# A minibinder on the surface of MraZ

The binder covers a surface of the alphaproteobacterial transcriptional regulator MraZ where helices meet strands and loops, exposing nonpolar side chains bordered by charged ones. All structures and binding effects described here come from computational prediction, not from experiment.

Target sequence: MAGQPVSYHGQGFSLLRDKNRFVLPSSLRAKVRESSGKDVLCLAKFPDWKCLVGFGLSRIDEFEAELDREQARADAAGRPFNRVKQAMALYTFQEVPFDGSGRFVMPEGMARLANIGDQAYFQGVGNVITIWNPEELYKEADDPVLEGAVEICRSMAEAELAKAKKK

Starting binder, 63 residues: SDDEDNDVDLFLLMVMFPGLYDNWLAANGVDPDDADPATYARFARDEKRPIRRRKARARARRQ

The binder's helix 1 and the following loop lie across target F46, P47, L90 and V128, while its helix 3 approaches target E70, R73 and R79. Substitutions are always in the binder. Each design is built on, and compared with, the best one so far, called the reference.

## Helix 3 and the target's helical edge

A41E+A44L replaces two helix 3 alanines that have no stable contact with the target. Binding is predicted to improve, and this design becomes the reference. E41 rests against target A77 and forms a salt bridge with target R79, which L44 also touches. Charge pairing and nonpolar cover for the arginine may both help, but this design cannot separate them.

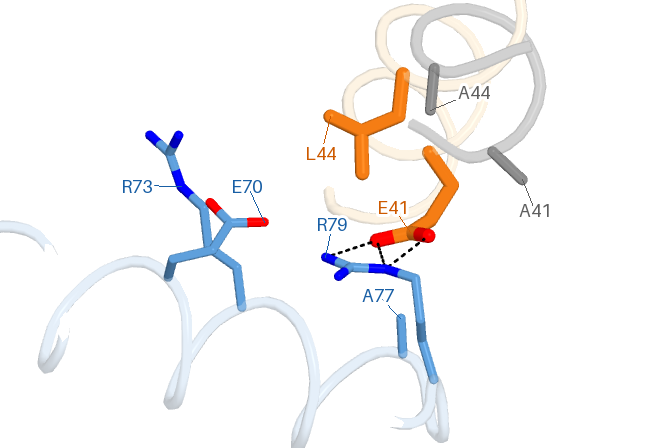
A41E+A44L near target E70, R73, A77 and R79, with old side chains gray, new ones orange and target residues blue. In every panel, a dashed line is a polar contact in that particular model; some don't hold up in repeat predictions, and the text doesn't count them.

L44F exchanges the leucine lying against target R79 for an aromatic ring. Relative to the reference, it lowers predicted affinity, so leucine stays. F44 still meets R79, but binder V15 loses target F63, suggesting that the bulkier ring shifts the binder slightly.

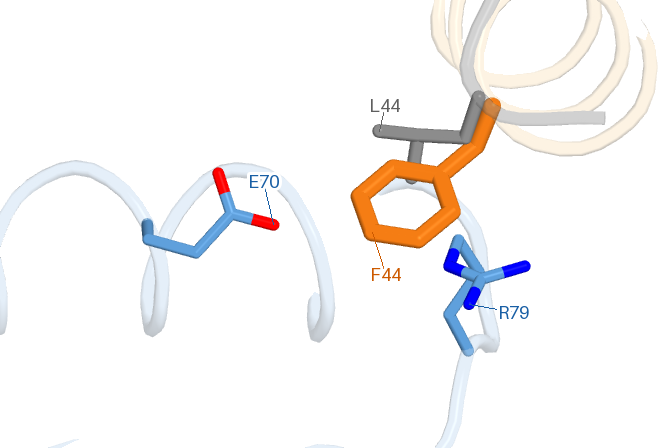
L44F beside target E70 and R79.

## Helix 1 and the central patch

D5E lengthens the helix 1 aspartate that pairs with target K85. Set against the reference, its computed binding is about the same, and it is not retained. E5 has no persistent target contact, so this salt bridge appears dispensable, perhaps because binder E4 also pairs with K85.

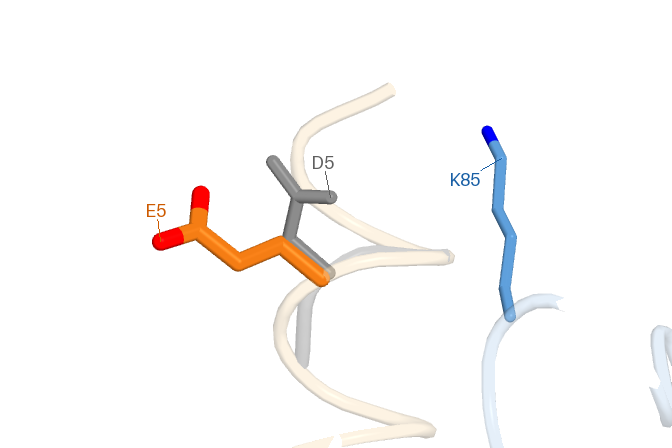
D5E beside target K85.

L13F alters a leucine touching target F46 and P47. Predicted binding hardly moves, and the reference stands. F13 keeps only F46, while binder F17 gains target W49 and binder V15 and M16 lose contacts. The gains and losses may roughly cancel.

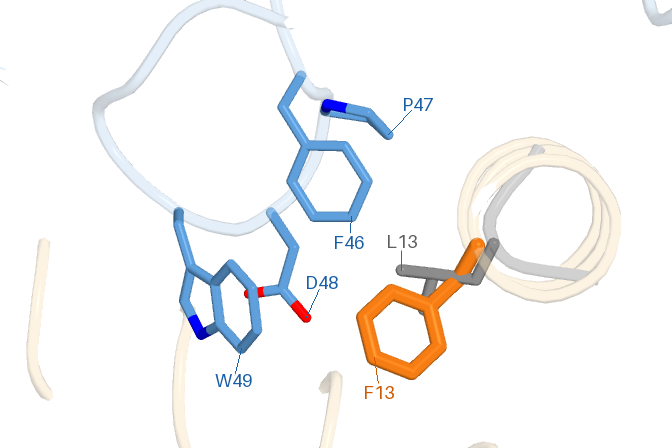
L13F with target F46, P47, D48 and W49.

M16G removes the side chain that reaches target F46, P47, V53 and V128 from the end of helix 1. Affinity is expected to fall sharply, and the design is set aside. The binder can no longer be placed reliably on the target. Glycine probably leaves a nonpolar hollow empty and may also weaken the helix.

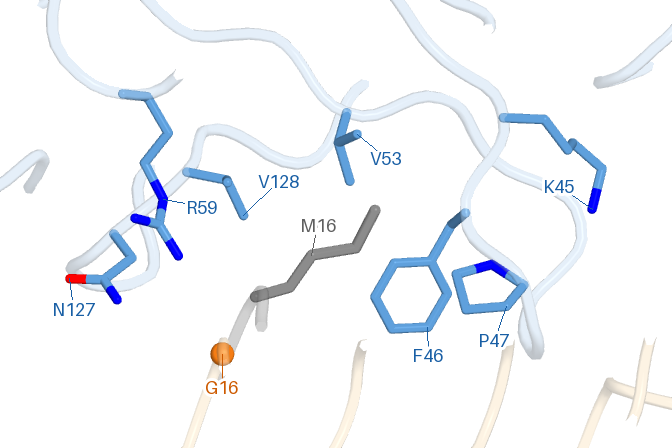
M16G laid onto the earlier design's pose, near target F46, P47, V53 and V128.

L12W enlarges a helix 1 leucine seated against target P47, A89 and L90. It produces tighter predicted binding and becomes the reference. W12 keeps those partners and adds target F46 and V53, while binder M16 leaves F46, P47 and V53 for target F55 and F63. The broad indole and displaced methionine seem to fill the patch more completely.

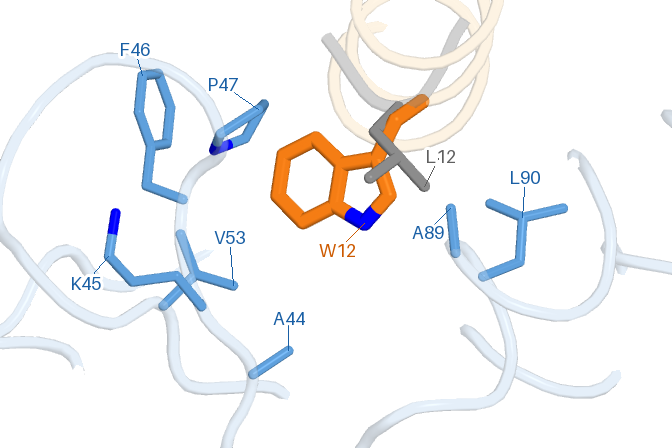
L12W among target F46, P47, V53, A89 and L90.

## The binder's two prolines at positions 18 and 50

P18M changes the loop proline next to target N127. Modelled binding deteriorates greatly, so proline stays. M18 only grazes N127, and the distant binder E4 loses target N82. Proline's rigid ring may hold the loop in a shape that seats the whole binder.

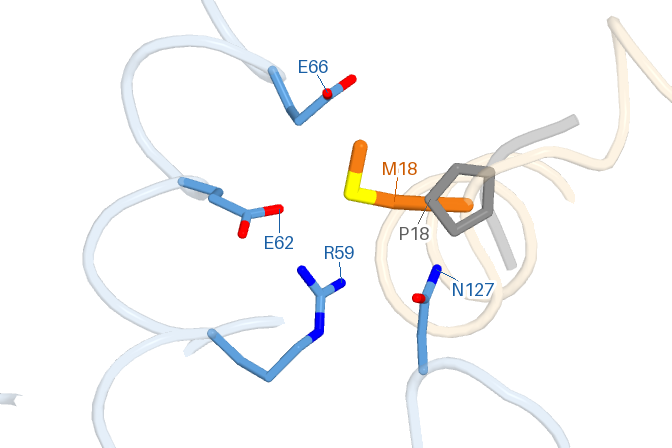
P18M near target R59, E62, E66 and N127.

P50K replaces a helix 3 proline with no lasting target contact. It raises predicted affinity and is carried into the reference. K50 makes no steady contact either, so direct interactions do not explain the gain. Removing a proline may regularize the helix, and binder R62 no longer sits near a like-charged target lysine.

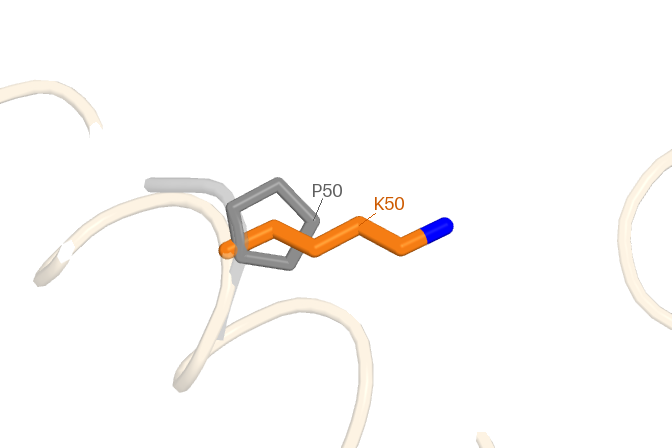
P50K, with no target residue close enough to be drawn.

## Around target E70 and R79

F11V shrinks the helix 1 phenylalanine that spans target E66, L67, E70, Q86 and L90. Its computed binding is far inferior to that of the reference, which stands. V11 reaches only target F81 and Q86, and binder Y40 loosens its contact with target E70. Valine is probably too short to fill the space between the target's helices.

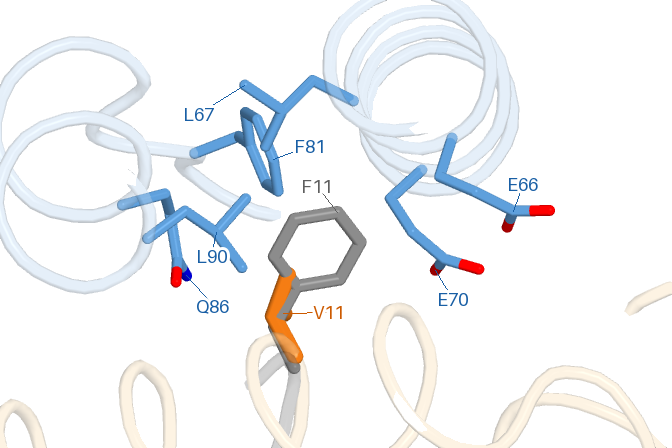
F11V with target L67, E70, F81, Q86 and L90.

Y40E replaces the helix 3 tyrosine that lies against target E70 and R73 and hydrogen-bonds to both. It pushes predicted binding steeply downward and is discarded. E40 forms salt bridges with target R73 and R79 but brings its negative charge close to E70. That repulsion and the missing ring likely outweigh the new pairings.

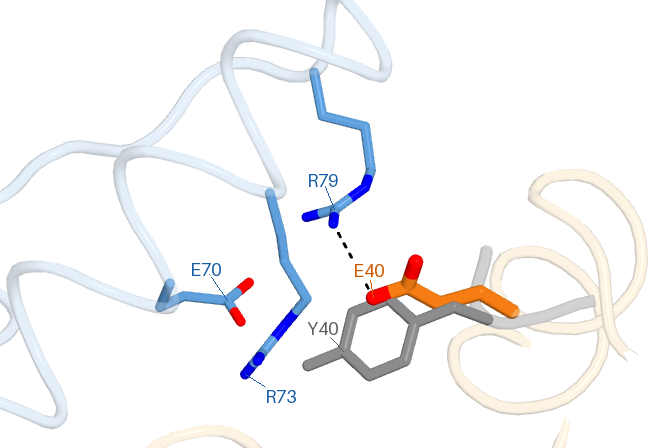
Y40E with target E70, R73 and R79.

E41A restores the original alanine, removing the glutamate that touches target A77 and pairs with R79. Affinity is predicted to decrease, so E41 is kept. A41 has no stable partner on the target. Because L44 is still present, this isolates a contribution from the glutamate, probably through its salt bridge.

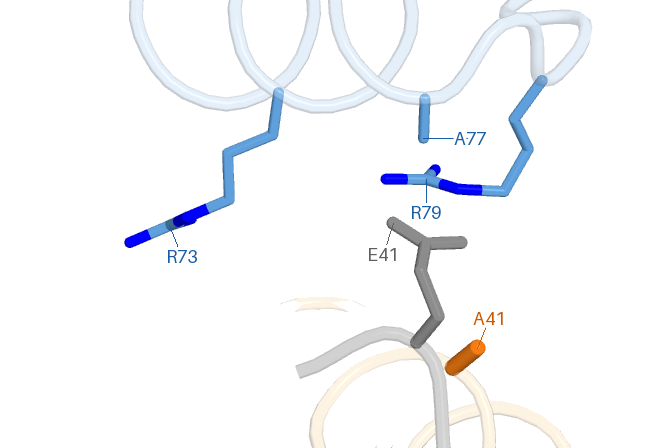
E41A near target R73, A77 and R79.

F11H+R61T changes both the phenylalanine between the target's helices and a helix 3 arginine paired with target E140. The pair gives much weaker modelled binding and is not adopted. H11 hydrogen-bonds to target E70 and touches F81 and Q86 but loses E66, L67 and L90, while T61 makes no lasting contact. Either substitution could be responsible.

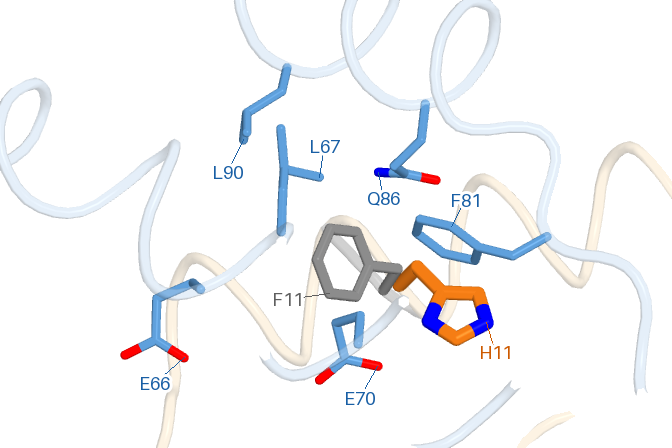
F11H from the double substitution, with target L67, E70, F81, Q86 and L90.

F11H alone alters the ring that contacts target E66, L67, E70, Q86 and L90, leaving binder R61 intact. Predicted binding deteriorates, and phenylalanine stays. H11 hydrogen-bonds to Q86 but loses E66 and L90, suggesting that a smaller, polar ring fits less well. The decline is milder than for the pair, which hints that R61 also contributes.

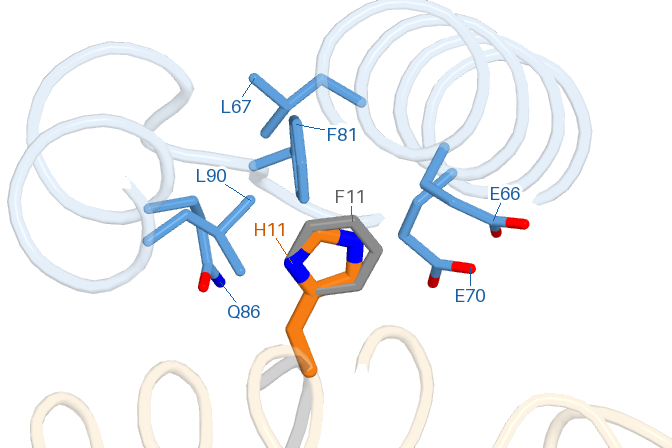
F11H alone, with target E66, L67, E70, Q86 and L90.

## The hollow beside target V128

M16W enlarges the methionine that now contacts target F55, R59, F63 and V128. Predicted affinity stays near baseline, and the reference is unchanged. W16 keeps these partners and adds a backbone hydrogen bond to target N127, while binder P18 loses its contact there. The site seems to accept either large nonpolar side chain.

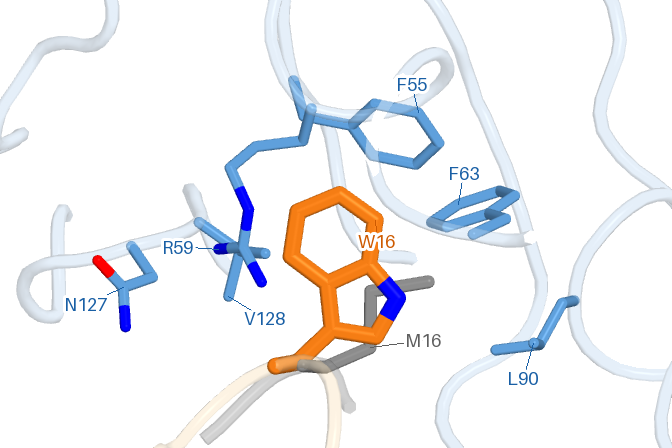
M16W among target F55, R59, F63, N127 and V128.

M16R puts a positive charge in place of the methionine against target F55, R59, F63 and V128. Its computed binding proves far inferior, and methionine stays. No dependable bound arrangement emerges. Burying a charge among nonpolar residues, beside the positive R59, is probably costly, so length alone does not suffice.

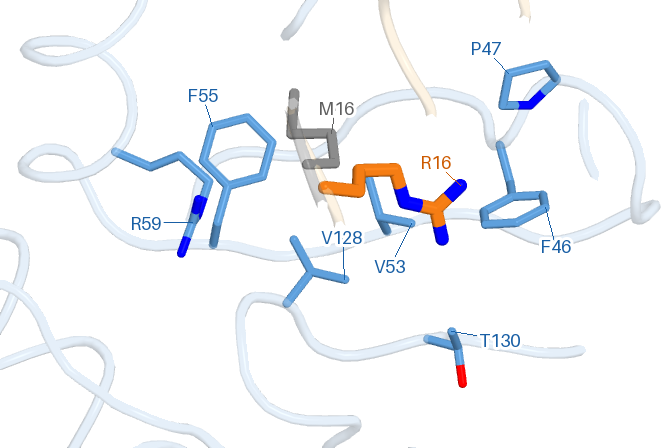
M16R laid onto the earlier design's pose, near target V53, F55, R59 and V128.

## The D48 rim and the interhelical pocket

R54K alters the helix 3 arginine that pairs with target D48. Predicted binding is essentially unmoved, and the substitution is not carried forward. K54 touches D48 and preserves the salt bridge, so either positive side chain appears adequate.

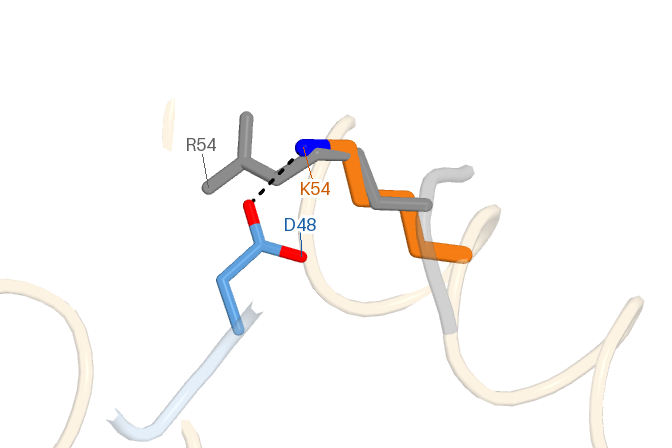
R54K beside target D48.

F11Y adds a hydroxyl to the ring lying against target E66, L67, E70, Q86 and L90. Affinity is expected to decrease, so the reference stands. Y11 hydrogen-bonds to the backbone of target E66 and L67 and gains F81, but loses L90. Accommodating the hydroxyl may draw the ring away from its nonpolar seat.

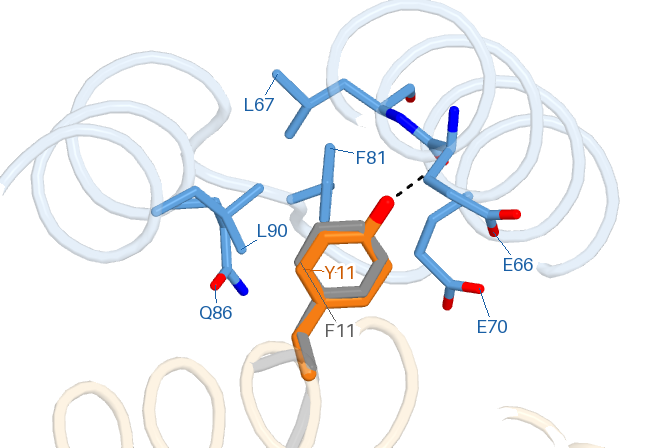
F11Y with target E66, L67, F81, Q86 and L90.

## The whole interface

The best design carries L12W+A41E+A44L+P50K. It is predicted to bind far better than the starting binder, with a confidently modelled interface.

Final sequence: SDDEDNDVDLFWLMVMFPGLYDNWLAANGVDPDDADPATYERFLRDEKRKIRRRKARARARRQ

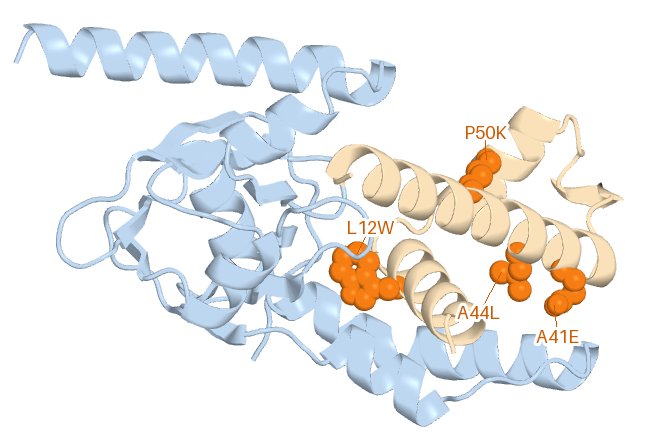
The final complex, with the target pale blue, the binder pale orange and side chains that differ from the start as orange spheres.

The predictions favor a core of large nonpolar binder side chains: phenylalanine at 11 against target L67 and L90, tryptophan at 12 over target F46, P47 and V53, and methionine or tryptophan at 16 beside target F55, F63 and V128. Around this core, they favor proline at 18, tyrosine at 40 for target E70 and R73, and glutamate at 41 with leucine at 44 for target R79. Lysine is preferred to proline at 50, apparently indirectly. Arginine or lysine at 54 suits target D48, and arginine at 61 may help at target E140. Positions 5 and 13 tolerate the conservative changes tried.

The predictions disfavor smaller or more polar residues at 11, glycine or arginine at 16, methionine at 18, an acid at 40 and phenylalanine at 44. At 11 and 40, new hydrogen bonds or salt bridges do not make up for losing a well-fitted ring.